Q: The target is an ANTAR domain-containing protein from Micrococcaceae: MVTRADALQYELGQGPCLTAWAMEETVIVRDVETDPRWPDWTDAVKGMPIHAVVSTPLIAEQECIGALKIYSDRAGAFDEDEARVLELFAAPAATLLANIQASEAPHRISEALAESLHSRDLVNRACGILMQRHSLTVDMALAELMRRARQQNSTLGQISADLVAGIPAALD

The starting nanobody, numbered sequentially along its chain, is: QVQLQESGGGLVQAGGSLRLSCAASGSIGKKFVLTWYRQAPGKQREWVATMHKLEVYVYASSVEGRFTLSRDNAKNTVYLQMNSLKPEDTAVYYCNLLRRYDAYWGQGTQVTVSS

Backbone model:
Amino acid sequence: MVTRADALQYELGQGPCLTAWAMEETVIVRDVETDPRWPDWTDAVKGMPIHAVVSTPLIAEQECIGALKIYSDRAGAFDEDEARVLELFAAPAATLLANIQASEAPHRISEALAESLHSRDLVNRACGILMQRHSLTVDMALAELMRRARQQNSTLGQISADLVAGIPAALD
Amino acid sequence: QVQLQESGGGLVQAGGSLRLSCAASGSIGKKFVLTWYRQAPGKQREWVATMHKLEVYVYASSVEGRFTLSRDNAKNTVYLQMNSLKPEDTAVYYCNLLRRYDAYWGQGTQVTVSS
Repeated sequence: MVTRADALQYELGQGPCLTAWAMEETVIVRDVETDPRWPDWTDAVKGMPIHAVVSTPLIAEQECIGALKIYSDRAGAFDEDEARVLELFAAPAATLLANIQASEAPHRISEALAESLHSRDLVNRACGILMQRHSLTVDMALAELMRRARQQNSTLGQISADLVAGIPAALD
Repeated sequence: QVQLQESGGGLVQAGGSLRLSCAASGSIGKKFVLTWYRQAPGKQREWVATMHKLEVYVYASSVEGRFTLSRDNAKNTVYLQMNSLKPEDTAVYYCNLLRRYDAYWGQGTQVTVSS
């Protein structure tokens, strides 16, 4: 059903992901039923469990190479806070996708990002720990988590879960 | 508020040309996407062409090579040049202006291509 909603955007030439890609800006749909921007897409997904959307462009080296999205079955599930989190993950995801497009593992980027978004609360809590311990801004704390994930060949969610649980990672 | 007005439709023989205009009035800002759609009677509205970013134009496969987008920033107007028209191009053509938080539709302009 989610795959069908994505396909409908391309078939109809309208939708949140196409808009994020085209405008190179994050798009928030707080309530699919009331958002007037894509009436043909909104009508086509009526009856699907898709009531909120956030989508953000994937930009690597100043080129938009795609867009990420998450759907929710609950209207009001996404606001500027969720959009900011998605934007923070989009930059490293775009970099990974650009590197992997020179290889044969594009689905690994999708898995890594989905896992990171699924672990959002753990990531936010891990960021808070790093901010306090090392006097980092939230952006620097997230960048440090991503660095650790890359160095340990691990996911952002796993690094965050370990930090929140108090499990020592490789020496910091 | 933004208002959109399409113009340039009409009756033309197959193989002919028409130039549609979508003129925007009001403050449209600098971040928007402009799209042409068309709808024949009894059919679903069909995507025709989109202006993404200033220099990127994308076309549906059914019109690529025959239709060309262009814009006149001084007049806040986007044009759709339609060449080598076919009877299947007969439809009401709509322009749509999409911004981050809102979207606007024109009233449509009728294009009729006779055999």

A: Structures and outcomes alike come from a model's predictions rather than from measurements.

Q: What happens when the binder takes Lys53 to Arg, Leu98 to Trp and Tyr101 to Asn?

A: The mutant ranks far lower than its parent, the best design so far. In the parent, Lys53 forms a salt bridge with target Glu24, Leu98 rests against target Thr19 and Arg37, and Tyr101 grazes that arginine. The mutant cannot be placed reliably, so its contacts are unknown, though tryptophan may be too bulky.

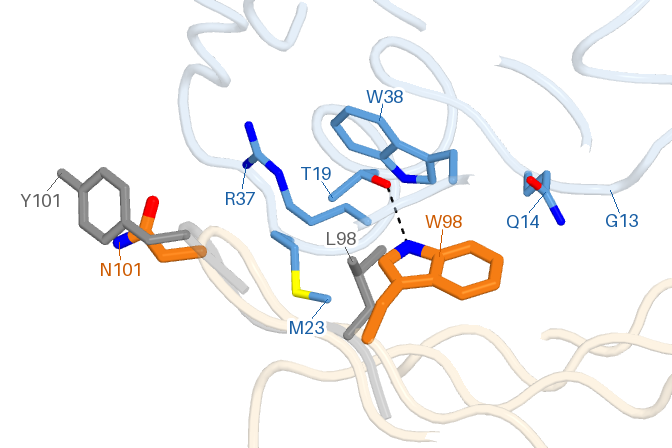
Leu98 to Trp and Tyr101 to Asn near target Thr19 and Arg37, with old side chains gray, new ones orange and target residues blue. The close-ups each come from a single predicted structure, whose polar contacts are dashed; the discussion ignores those that don't recur across predictions.

Q: What about Lys31 to Arg with Arg100 to Gly?

A: Predicted affinity decreases sharply. The parent's Lys31 pairs with target Glu25, while Arg100 hydrogen-bonds to target Thr26 and Arg37. Glycine has no side chain to reach the Thr26 backbone, but without a dependable structure neither edit can be blamed.

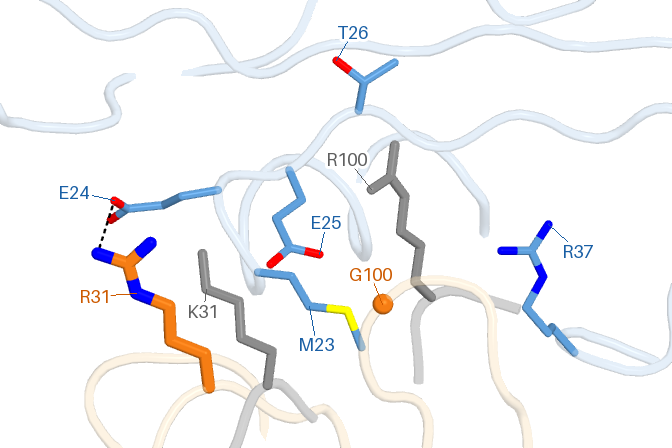
Lys31 to Arg and Arg100 to Gly near target Glu25, Thr26 and Arg37.

Q: And Lys53 to Tyr with Arg99 to Ala?

A: By the model, this mutant is much less likely to bind, and its placement is uncertain. Arg99 only brushes target Met23 and Arg37, so losing the charge that pairs with target Glu24 is a plausible cause.

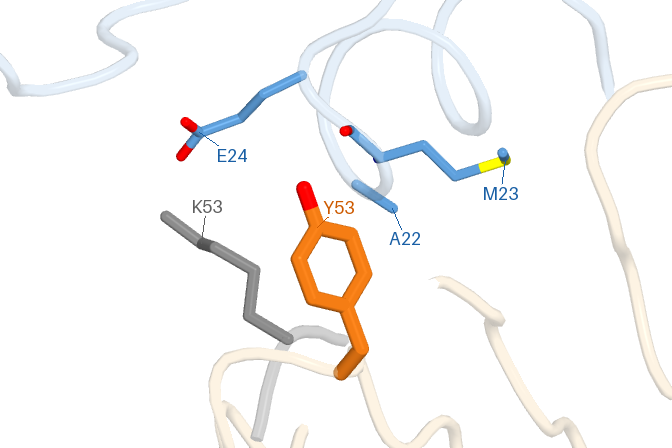
Lys53 to Tyr, overlaid on the parent's pose, near target Ala22 and Glu24.

Q: How do His52 to Leu, Arg100 to Gly and Tyr101 to Asp fare?

A: This mutant ranks higher and becomes the parent. In CDR2, Leu52 keeps histidine's contacts with target Trp21 and Ala22 and adds Leu18, a nonpolar patch that should suit leucine. In CDR3, Asp101 turns a glancing contact with target Arg37 into a salt bridge. These gains may outweigh losses that include Arg100's hydrogen bonds, though no edit is isolated.

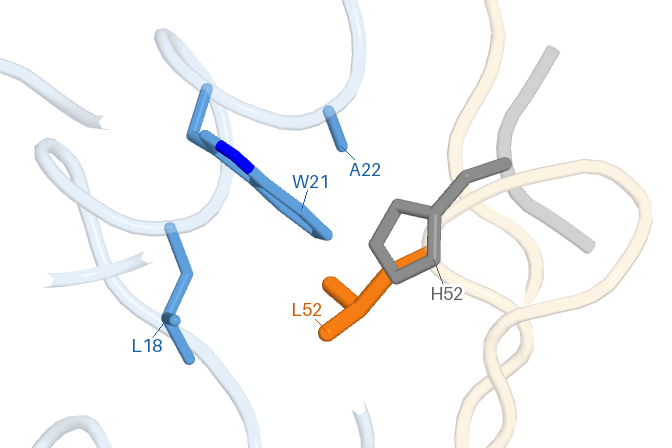
His52 to Leu near target Leu18, Trp21 and Ala22.

Q: What do Lys53 to Val and Leu98 to Asp do?

A: They are predicted to be severely damaging, leaving no trustworthy pose. Valine cannot reproduce Lys53's salt bridge to target Glu24 or its hydrogen bond to the target's Trp21 backbone. Aspartate puts a charge where Leu98 lies against target Arg37 and Trp38, which may be costly if it is buried.

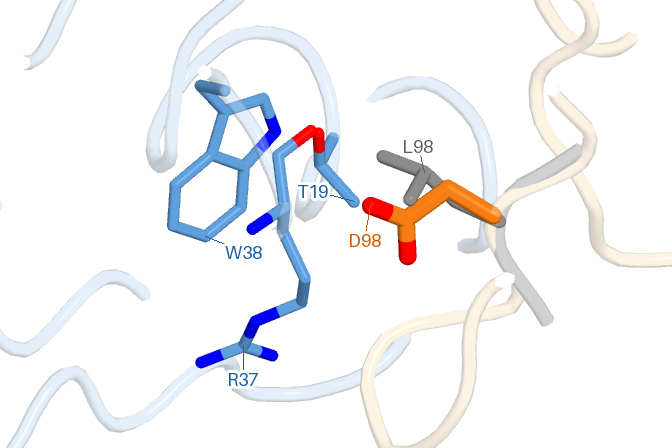
Leu98 to Asp, overlaid on the parent's pose, near target Arg37 and Trp38.

Q: What about Gly29 to Arg and Val58 to Met?

A: Predicted affinity increases greatly, and both edits carry forward. Val58 hardly reaches target Gly13, whereas the longer, flexible methionine settles against both Gly13 and Tyr10. Binder Lys31 also gains contact with target Glu24. Arg29 has no consistent partner here, so methionine offers the more visible explanation, although the edits are not separated.

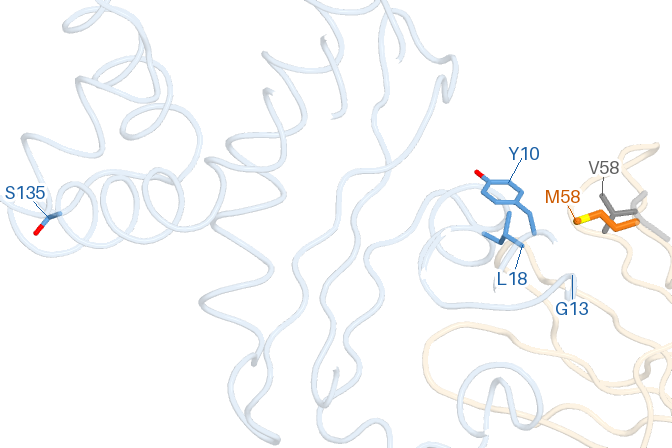
Val58 to Met near target Tyr10 and Gly13.

Q: And Leu52 to Trp, Val56 to Trp, Gly100 to Glu and Ala103 to Gln?

A: The mutant is predicted to bind worse. Trp52 spreads onto target Gly13, Gln14 and Thr19, but binder Met58 loses its contact with Gly13. Trp56 meets target Trp21 as valine does, and Gln103 only skims the surface. Glu100 sits near target Glu25, so charge repulsion may contribute, along with crowding.

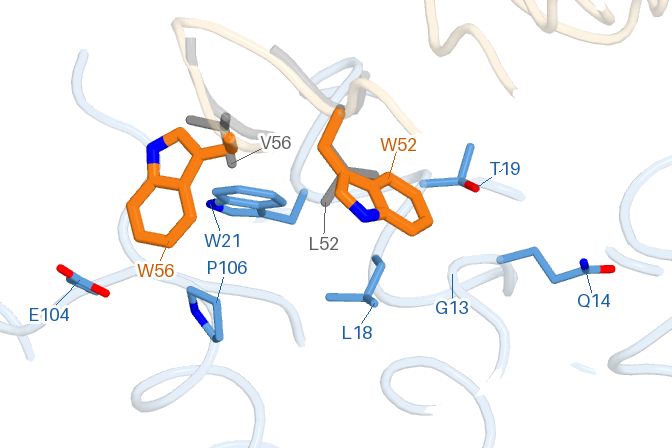
Leu52 to Trp and Val56 to Trp near target Gly13, Leu18 and Trp21.

Q: What comes of Lys31 to Arg, Leu98 to Ile, Arg99 to Gln and Ala103 to Leu?

A: The set is predicted to be advantageous and becomes the parent. Arg31 adds a salt bridge to target Glu24, and binder Arg29 now pairs with target Glu25. Leu103 covers target Pro36 and Arg37, where alanine scarcely makes contact. Ile98 preserves leucine's packing, and Gln99 stays peripheral. Arg31 and Gly100, damaging together in the starting design, now coexist, suggesting that their effect depends on the surrounding residues.

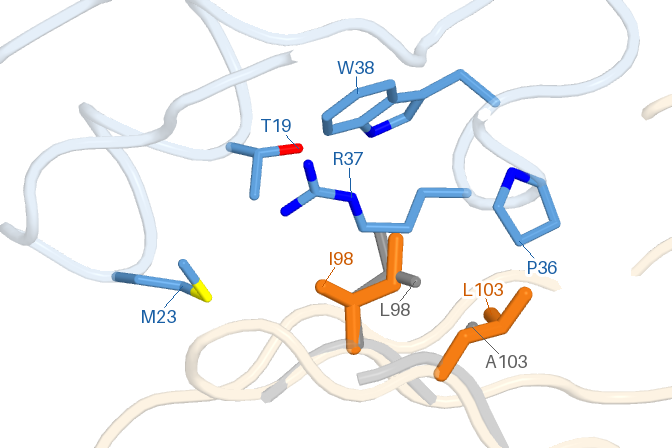
Leu98 to Ile and Ala103 to Leu near target Pro36, Arg37 and Trp38.

Q: How about Leu54 to Glu, Tyr57 to Ala, Asp101 to Ser and Leu103 to Val?

A: They are predicted to be tolerated, ranking about level, and the parent stays. Positions 54 and 57 have no stable target contact before or after, and Val103 still meets target Pro36 and Arg37. Ser101 gives up the salt bridge to that arginine, a loss that new framework contacts may offset.

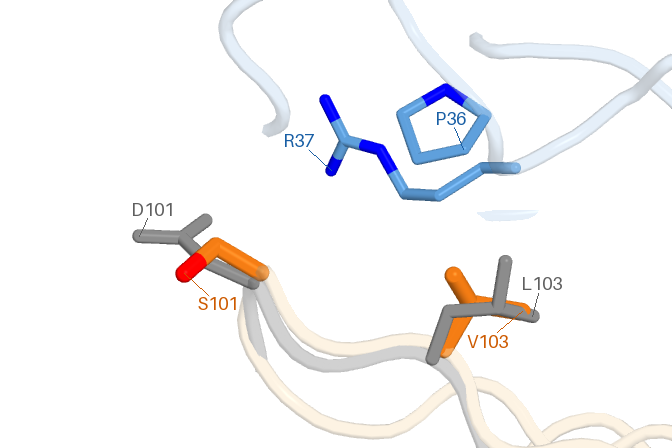
Leu103 to Val and Asp101 to Ser near target Pro36 and Arg37.

Q: And Arg31 to Asp, Val33 to Ile and Lys53 to Glu?

A: Binding becomes far less likely, by the model, with no reliable placement. Arg31 and Lys53 both pair with target Glu24, so making them acidic probably replaces attraction with repulsion. The effect of enlarging Val33, which touches target Thr19, cannot be separated.

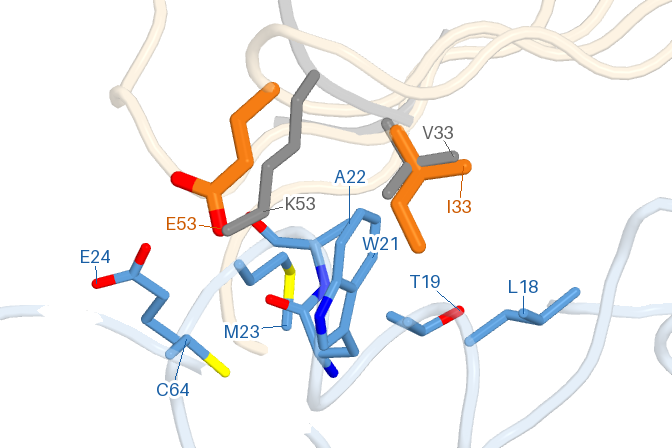
Lys53 to Glu and Val33 to Ile, overlaid on the parent's pose, near target Thr19 and Glu24.

Q: What about Ile98 to Phe with Gly100 to Asp?

A: This mutant ranks far lower, and its pose is unresolved. A phenyl ring may not fit where Ile98 meets target Arg37 and Trp38, and Asp100 could bring a negative charge close to target Glu25.

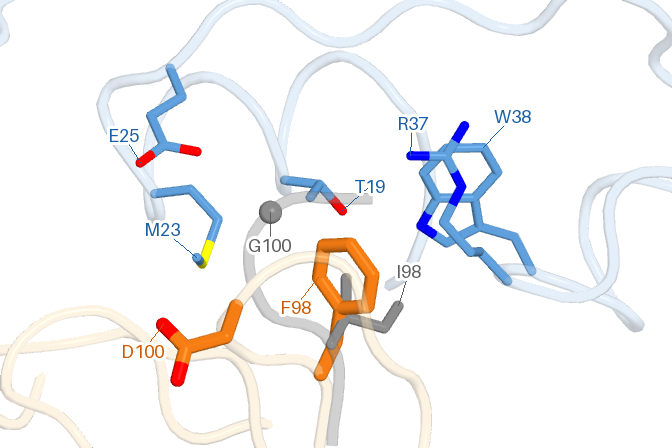
Ile98 to Phe and Gly100 to Asp near target Glu25, Arg37 and Trp38.

Q: How do Arg31 to Lys, Lys53 to Arg and Ile98 to Ser compare?

A: Predicted affinity decreases steeply, and no credible complex emerges. Both positive charges facing target Glu24 survive, so charge alone seems insufficient. Serine may sacrifice Ile98's packing, or arginine may not fit Lys53's place beside target Trp21.

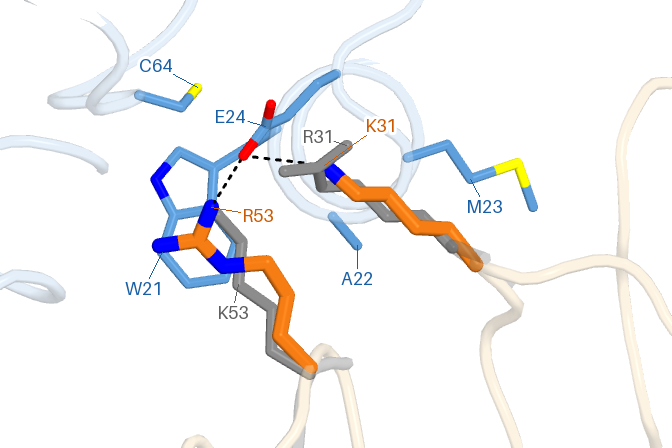
Lys53 to Arg and Arg31 to Lys near target Trp21 and Glu24.

Q: And Ile28 to Val, Arg29 to Pro, Glu55 to Arg and Leu103 to Val?

A: The mutant ranks lower. Pro29 loses the salt bridge to target Glu25 and may constrain CDR1. Positions 28 and 55 have no lasting target contact either way, and Val103 retains leucine's partners, making proline the likeliest cause.

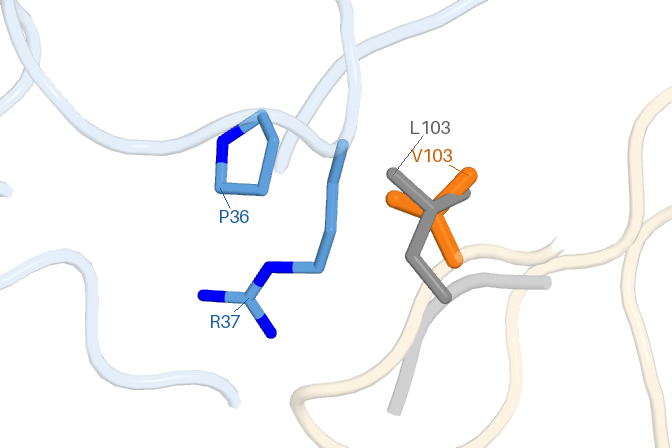
Leu103 to Val near target Pro36 and Arg37.

Q: What follows from Lys53 to Arg, Ile98 to Ser and Leu103 to Glu?

A: The mutant is predicted to bind much worse. Its contacts are uncertain, but both nonpolar side chains resting on target Arg37 become polar. Arg53 and Ser98 again appear together, so their effects remain entangled.

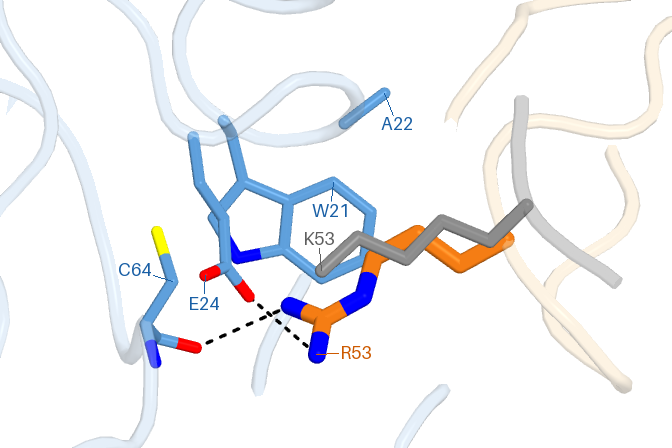
Lys53 to Arg near target Trp21, Ala22 and Glu24.

Q: What about Arg29 to Tyr, Leu52 to Ile, Gly100 to Trp and Asp101 to Trp?

A: These are predicted to be highly damaging, with no dependable pose. They remove the charged partners of target Glu25 and Arg37, add bulk to CDR3 and reshape the side chain facing target Trp21. Any of these could contribute.

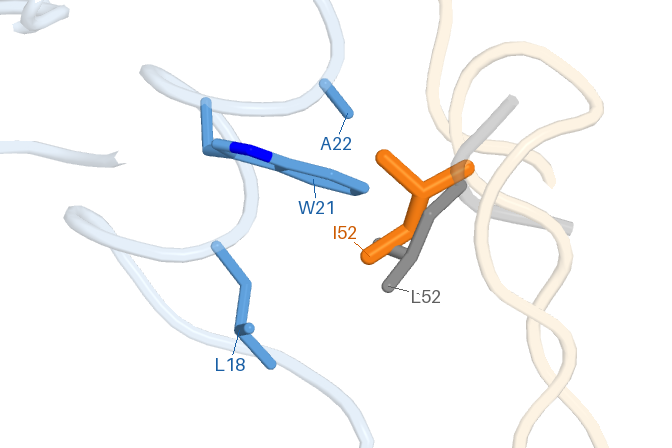
Leu52 to Ile, overlaid on the parent's pose, near target Leu18, Trp21 and Ala22.

Q: And Ile98 to Arg with Leu103 to Gly?

A: The model finds this mutant far less likely to bind and cannot place it securely. Arg98 would face the like charge of target Arg37, while glycine removes the side chain covering that arginine and target Pro36.

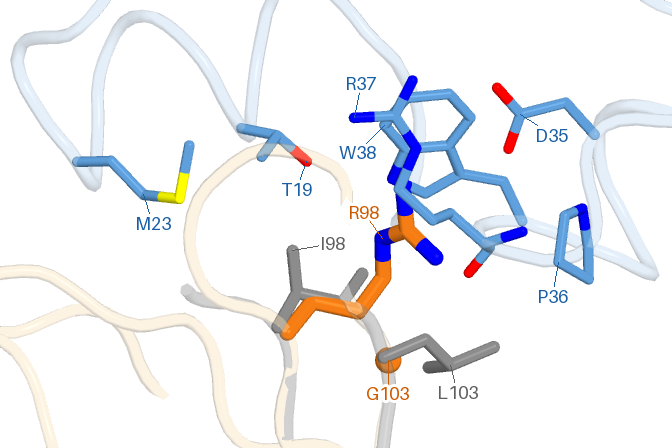
Ile98 to Arg and Leu103 to Gly, overlaid on the parent's pose, near target Pro36, Arg37 and Trp38.

Q: How do Leu52 to Ile and Ile98 to Thr fare?

A: They rank far below the parent. Isoleucine branches closer to the backbone and may fit target Leu18 and Trp21 poorly, while threonine offers target Arg37 and Trp38 less nonpolar surface. With no reliable pose, contacts cannot explain the size of the drop.

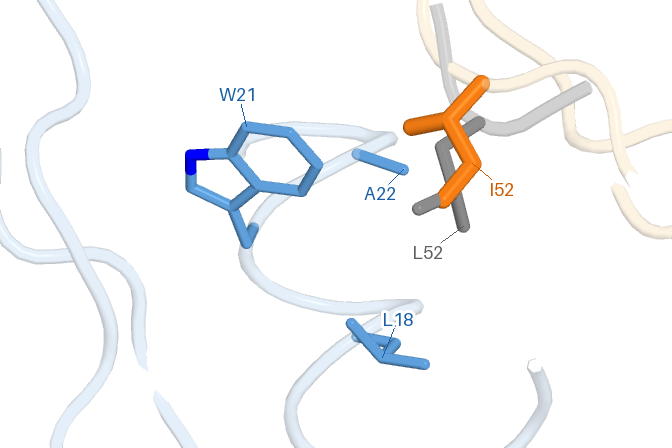
Leu52 to Ile near target Leu18, Trp21 and Ala22.

Q: Which design ranks highest overall?

A: The current parent, which is predicted to bind far better than the start: QVQLQESGGGLVQAGGSLRLSCAASGSIRKRFVLTWYRQAPGKQREWVATMLKLEVYMYASSVEGRFTLSRDNAKNTVYLQMNSLKPEDTAVYYCNLIQGDDLYWGQGTQVTVSS

It carries Gly29 to Arg, Lys31 to Arg, His52 to Leu, Val58 to Met, Leu98 to Ile, Arg99 to Gln, Arg100 to Gly, Tyr101 to Asp and Ala103 to Leu.

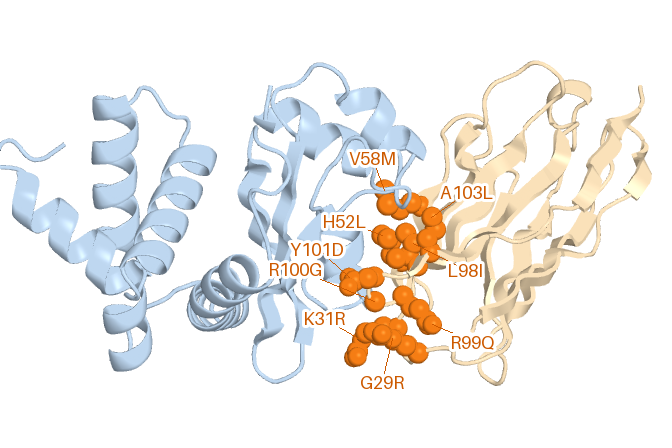
The whole final complex, with the target pale blue, the binder pale orange and side chains that differ from the start as orange spheres.

Q: What does this target want from a binder?

A: The predictions favor positive side chains at binder positions 29, 31 and 53, facing target Glu24 and Glu25. They also favor well-fitted nonpolar ones: Leu52 on target Leu18, Trp21 and Ala22; Met58 on target Tyr10 and Gly13; leucine or isoleucine at 98 on target Arg37 and Trp38; and leucine or valine at 103 on target Pro36 and Arg37. Binder Asp101 complements that arginine but appears replaceable.

The predictions disfavor replacing Lys53, even with arginine, and putting aromatic, polar or charged residues at 98, isoleucine or tryptophan at 52, or acids near the target's glutamate pair. Every mutant combines edits, so each preference is an inference.